# Tuning a nanobody against a glucose transporter subunit

The target is subunit IIA of the PTS glucose transporter from Sporomusaceae bacterium SG130. The site spans strands, loops and short helices, with hydrophobic side chains set among histidines and acidic residues.

Target sequence: MFGLFSKKSQLLAPLDGSVIAIDQVPDAVFAQKTVGDGAAIADVTGDLVCAPADGSLEMVFHTNHAFVVKTTDELEVLVHIGINTVELKGQGFERLVEPGTAVKAGQPIIRIDRSVILGAGLSLVTPVVITNGALLSSLEAAVGKTVKAGQDMLLSYKQK

Starting nanobody: QVQLVESGGGLVRTGGSLRLSCAASGSYVIIDEAKWYRQAPGLQREWIATIELGGTVEYASSVEGRFTGSRENEETVYLYLNNLEPEDTAVYYCEVELFFTRPTYWGQGTQVTVSS

Computed backbone of the complex, before any changes:
């Protein structure tokens, strides 16, 4: 078997919860795939938001509610924690890793305080989207699965 | 809906410095790539720097060692102009590519004037 059983490439769930289709995100910009194709985590139960793949942490939003990982195979993956959470101005978010740093799949990037986010009346639904999806020939989401951050597959893909 | 604003230009003496700013506003704005250009009177627009998402900056040879590009955050980039000379007098523009949209967006430009 000379490598004929290569796995599809995967992005891991960055947060504990359940997987929903991207078109079910309660924000039209994500739901209409304006930012990119992907999936989201709903019913969030964890407090650590992890890198979905090995790569480089290209950006952390200045309010720490979102970050971008560039994967080792050149995908740009946006993890956007909650909806409208920029409005918290960083309250409830703790940056654990600075941008420009190499990261491993499952490495904690942001710690969240769910009670602060929910107390502000904001959704914890967390879109995970590939912003340069023209590189892909296929993308499949684990819709309907319960997932653990850094352990379970969220998206599987093949590149062109 | 997306607005892009350059600022920080002005009048400065030879040898002086300025910091130019390029700020994007709008819903879910993420600058993927920003390019700085300048246009002196009577000349064609000249590329001078590219600031990538990860913070890597490429420079035109005409500004090497004197200008420094940087990214402040997902919405804002800077261009530091050091050791300015009269031939640096131009309108400076930024052009940005956003994560979720193509085509690119341009600002209105900011005037830099370097006096002897």

Nothing here has been made or measured: structures and binding effects alike are computed. Numbering runs sequentially along each chain, without an antibody scheme. Each design changes the best nanobody so far, the incumbent.

## The CDR1 and CDR3 loops

Design 1: what do Y28N in CDR1 and F99L in CDR3 do?

Prediction: affinity falls. In the starting nanobody, Y28 hydrogen-bonds to target D27 and lies against V29, F30 and H80, while F99 touches target V68, E76 and T131. Both replacements are smaller, but with no reliable pose, neither can be singled out.

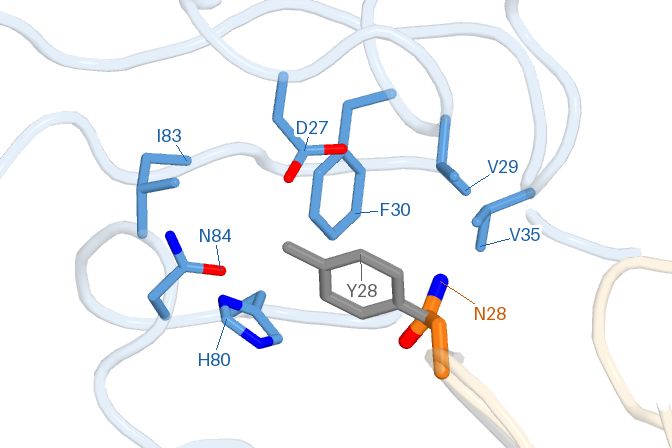
Y28N overlaid on the earlier pose near target D27, F30 and H80, with the old side chain gray, the new orange and target residues blue. The close-ups each come from a single predicted structure, whose polar contacts are dashed; the discussion ignores those that don't recur across predictions.

Design 2: how does Y28L fare with F100R in CDR3?

Prediction: affinity falls, and the binding position is uncertain. Leucine cannot make tyrosine's hydrogen bond, and arginine brings a charge where phenylalanine met the target's nonpolar V35. Either might hurt.

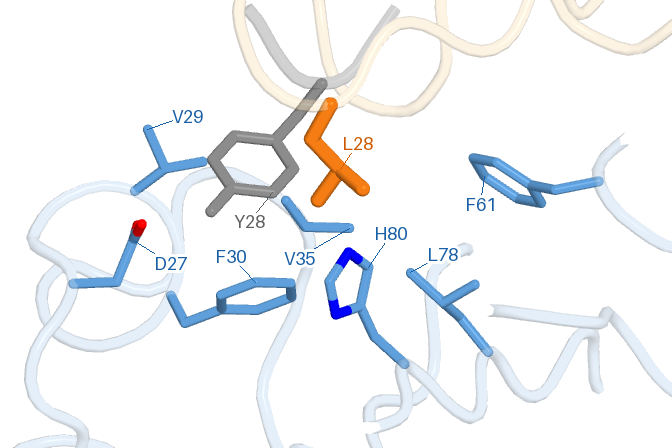
Y28L near target D27, V29, F30 and H80.

Design 3: what about Y28L with I30R and F100Y?

Prediction: affinity falls again, with no dependable pose. Position 100 stays aromatic, but arginine replaces a hydrophobic CDR1 residue resting on target M59 and F61, possibly a poor match. The starting nanobody remains the incumbent.

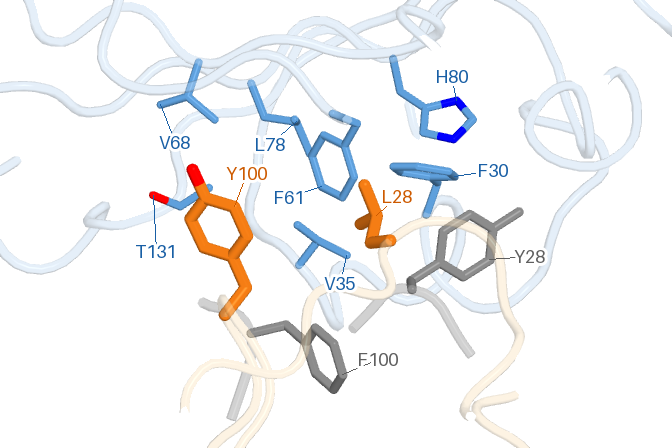
Y28L and F100Y near target F30, V35, F61 and H80.

## The acidic edge and the hydrophobic patch

Design 4: what follows from D32H in CDR1 and G54S in CDR2?

Prediction: affinity rises, and both changes are kept. Binder D32 had no lasting contact, whereas histidine rests against target E76 and hydrogen-bonds to it. Replacing an acid with a hydrogen-bond donor plausibly suits this glutamate. Serine, like glycine, only grazes target E58, though neither change is tried alone.

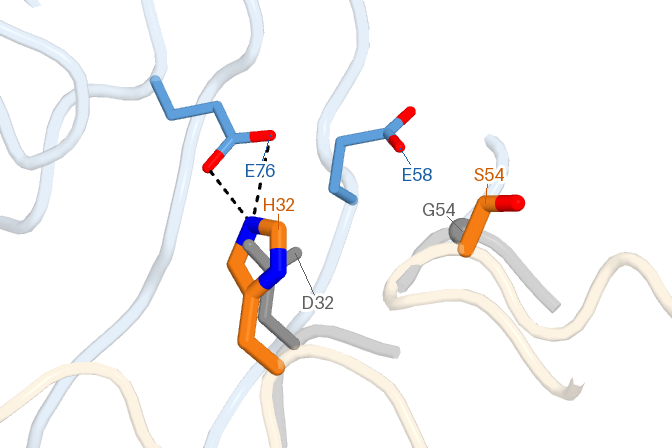
D32H and G54S with target E58 and E76.

Design 5: what does Y28W do alone?

Prediction: affinity rises, making this the incumbent. Tryptophan gives up contact with target D27, keeps V29, F30 and H80, and adds V35. Wider coverage of the hydrophobic patch seems to outweigh the lost hydrogen bond.

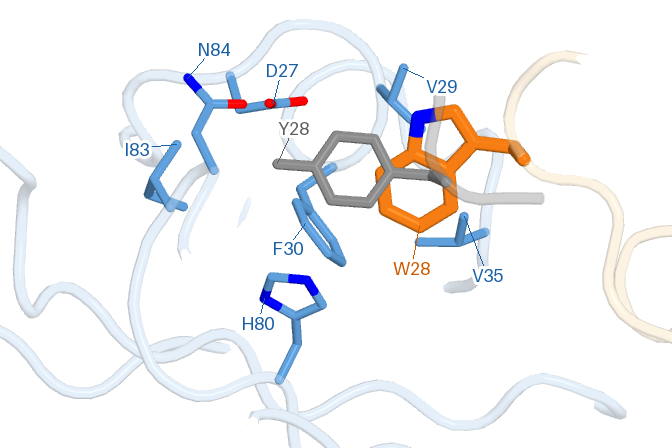
Y28W near target D27, V29, F30, V35 and H80.

Design 6: how do I30H and F99G fare?

Prediction: affinity falls steeply. Histidine keeps target M59 but loses F61, and glycine has no side chain to meet V68 and T131. The nanobody shifts: its F100 finds target M59 and V68, but its H32 leaves E76 and its L53 leaves M59. The lost hydrophobic contacts may have steadied the pose.

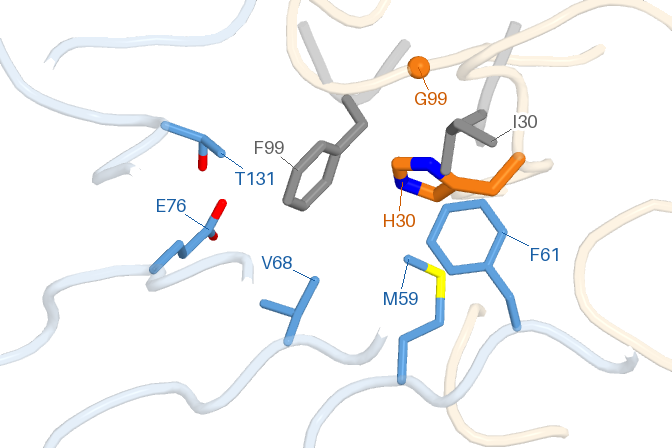
I30H and F99G near target M59, F61, V68 and T131.

Design 7: what happens with W28Y, H32Y and, in CDR2, E52R?

Prediction: there is a large fall in affinity. Binder Y28 regains target D27 but lacks V35 and H80, while Y32 preserves the hydrogen bond to E76. Position 52 has no stable contact either way. Undoing design 5 probably contributes, but the contacts don't clearly explain the size of the fall.

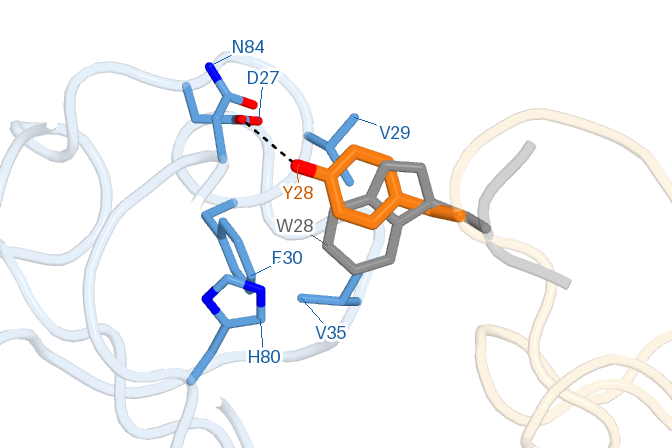
W28Y near target D27, V29, F30 and H80.

Design 8: what about W28L with R102N in CDR3?

Prediction: affinity falls. Leucine retains target F30 and V35 but no longer reaches V29 or H80. Asparagine, short and neutral, loses arginine's salt bridge to target E76. Both losses could matter.

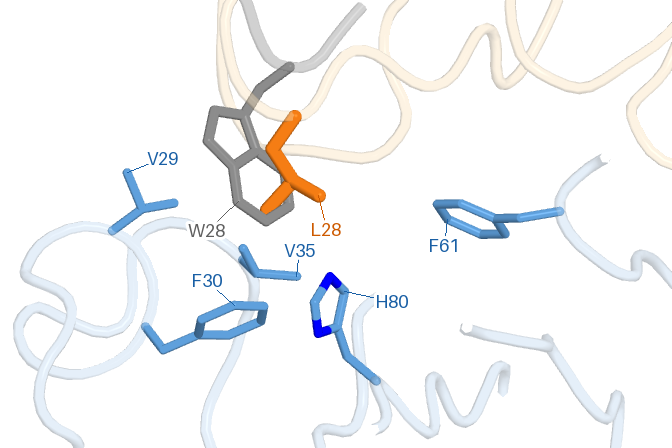
W28L near target V29, F30, V35 and H80.

## CDR2 and the surface around target F61

Design 9: what do L53K and S54Y do in CDR2?

Prediction: affinity falls despite new polar contacts. Lysine forms a salt bridge with target E58, but loses leucine's contact with M59 and approaches the like-charged K70. Tyrosine hydrogen-bonds to target S56 and touches E58 and G100. Meanwhile binder H32 leaves target E76 and binder F99 leaves T131, so the gains apparently cost too much.

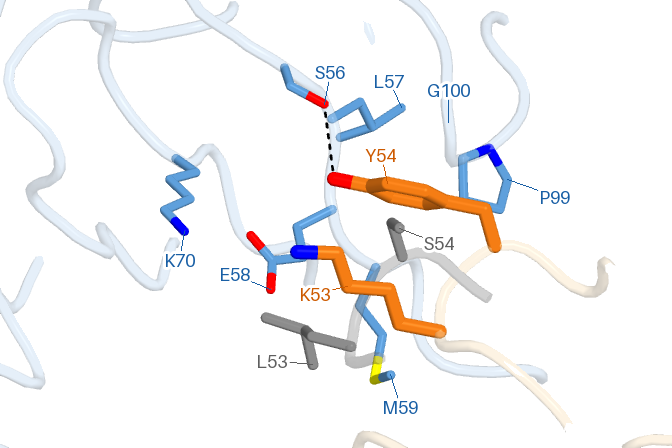
L53K and S54Y near target S56, E58, M59 and K70.

Design 10: how do I30L and F99L fare together?

Prediction: affinity rises, and both changes join the incumbent. Binder L30 keeps target F61 but drops M59, while L99 trades V68 and T131 for F61. Both remain hydrophobic and may fit well around that ring, though the contacts alone don't explain the gain.

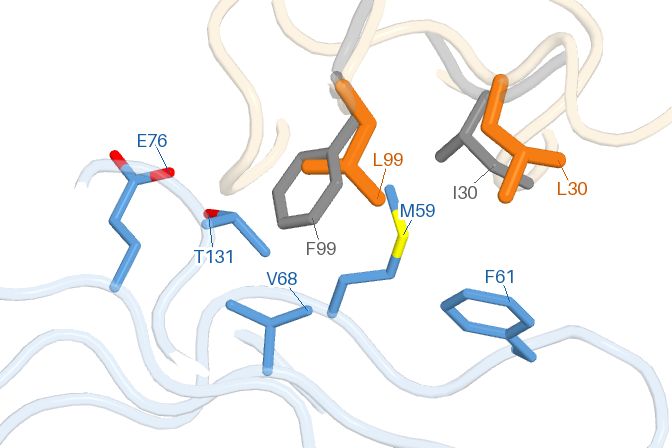
I30L and F99L near target M59, F61, V68 and T131.

Design 11: what comes of I31L and H32D in CDR1?

Prediction: affinity falls sharply. Position 31 loses only a glancing contact with target M59, but aspartate abandons E76, consistent with repulsion between acids. The pose moves, separating binder L53 from target E58 and binder R102 from T131. Like design 4, this points toward position 32 without isolating it.

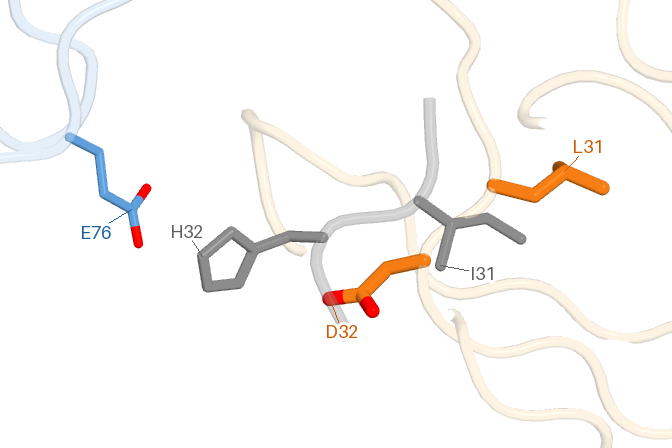
I31L and H32D with target E76.

Design 12: what does V29I in CDR1 do alone?

Prediction: affinity falls. Valine had no lasting contact, and isoleucine just brushes target F61. Binder L99 gains target T131 and F100 swaps T131 for F61, but W28 loses V35 and R102 loses its salt bridge to E76. The extra bulk may act indirectly, by nudging the loops.

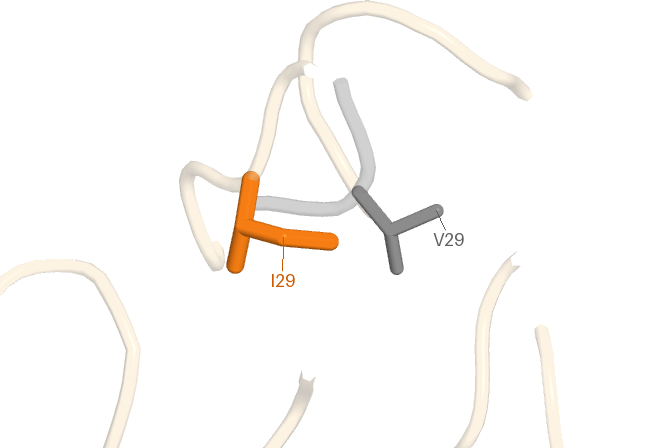
V29I, with no target residue close enough to draw.

Design 13: what if position 30 goes back, with L30I?

Prediction: affinity holds about level, and the incumbent stays. Isoleucine touches target M59 as well as F61, and binder L99 picks up T131. Either isomer appears to serve, which suggests F99L drove the rise in design 10.

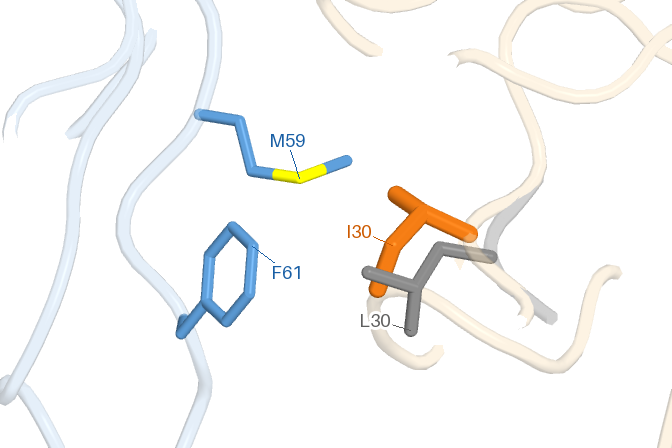
L30I with target M59 and F61.

## The target's histidines and the surrounding loops

Design 14: what about W28E and V29I, with T101Q in CDR3?

Prediction: affinity rises, and all three changes are kept. In a shifted pose, glutamate leaves target V29, F30 and V35, hydrogen-bonds to H65 and H80, and touches F61 and V86. Histidines are natural partners for a carboxylate. Binder I29 skims target F61, and Q101 loses threonine's faint contact with T34.

Elsewhere, binder L53 trades target E58 for V68 and L99 gains V35 and T131, while F100 leaves T131 and R102 loses its E76 salt bridge. Glutamate is the likeliest contributor, but it is never tried alone.

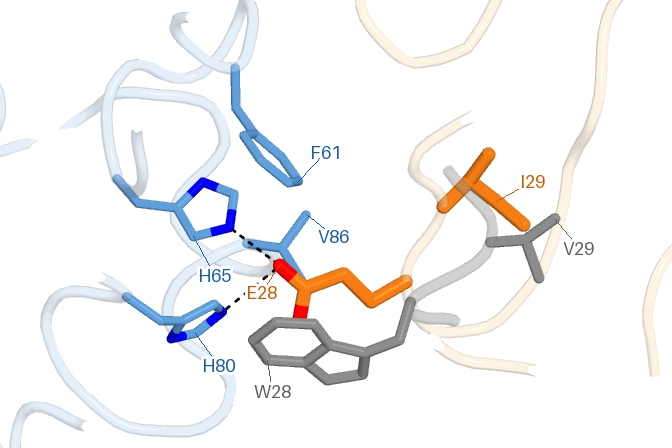
W28E and V29I near target F61, H65, H80 and V86, with the old binder overlaid on the new pose.

Design 15: how do L30Y, L53I and F100Q fare?

Prediction: affinity falls a long way. Binder F100 had nestled among target F30, V35, F61 and L78, whereas polar glutamine only grazes V29, T34 and V35. Tyrosine adds target M59 and V68, which position 53 gives up for E58. Binder E28 also loses target F61 and its hydrogen bond to H65. Emptying the hydrophobic patch is a plausible main cost.

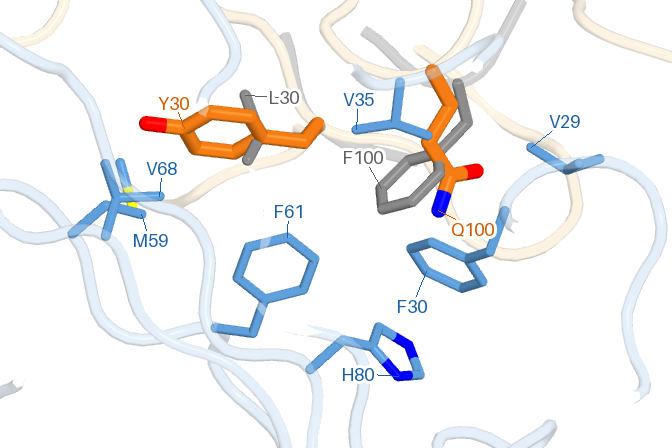
L30Y and F100Q near target F30, V35, M59 and F61.

Design 16: what do T56K in CDR2 and P103Q in CDR3 do?

Prediction: affinity rises, and both changes are kept. Neither position holds a contact before or after, though binder R102 now leans on target T34. Removing proline might let CDR3 settle, but the contacts leave the cause open.

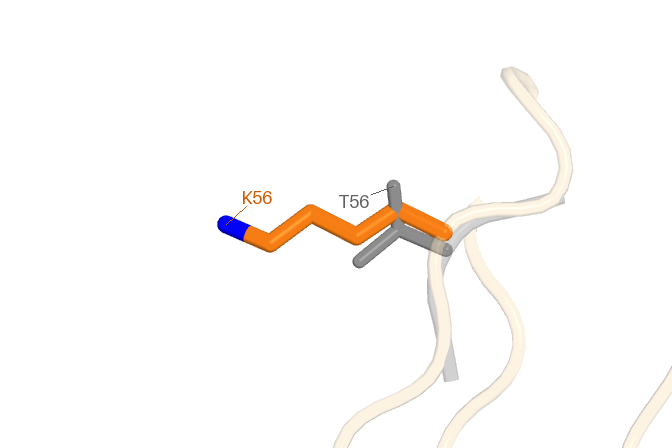
T56K, with no target residue near enough to show.

## The interface as a whole

Design 16 is the best overall, with a confidently modelled interface and predicted affinity far above the start. It carries Y28E, V29I, I30L, D32H, G54S, T56K, F99L, T101Q and P103Q.

Final nanobody: QVQLVESGGGLVRTGGSLRLSCAASGSEILIHEAKWYRQAPGLQREWIATIELSGKVEYASSVEGRFTGSRENEETVYLYLNNLEPEDTAVYYCEVELLFQRQTYWGQGTQVTVSS

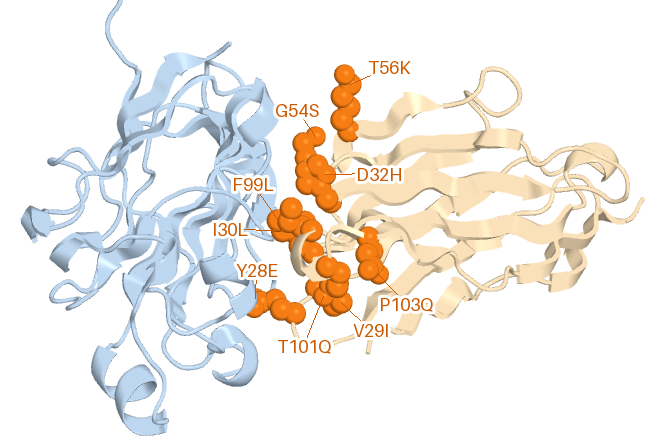
The final complex, target pale blue and binder pale orange, with side chains that differ from the start as orange spheres.

The predictions favor a hydrophobic center. Binder F100 sets an aromatic ring among target F30, V35, F61, L78 and H80. Around it, medium aliphatic side chains suit binder position 30 against target F61, position 53 against M59 and V68, and position 99 against V35 and T131.

They also favor matched polar partners: binder E28 for target H65 and H80, binder H32 for E76, and binder R102 for the backbone of T34, V35 and T131. In the earlier pose, tryptophan at 28 offers a hydrophobic alternative. The nanobody's framework residues R71, N73 and E74, never varied, cover target M59, F61 and H62.

The modelled results argue against an acid at binder position 32, glycine at 99, asparagine or leucine at 28, and charged or strongly polar side chains at 30, 53 or 100. These warnings come from combined changes, so they apply most firmly to the combinations tried.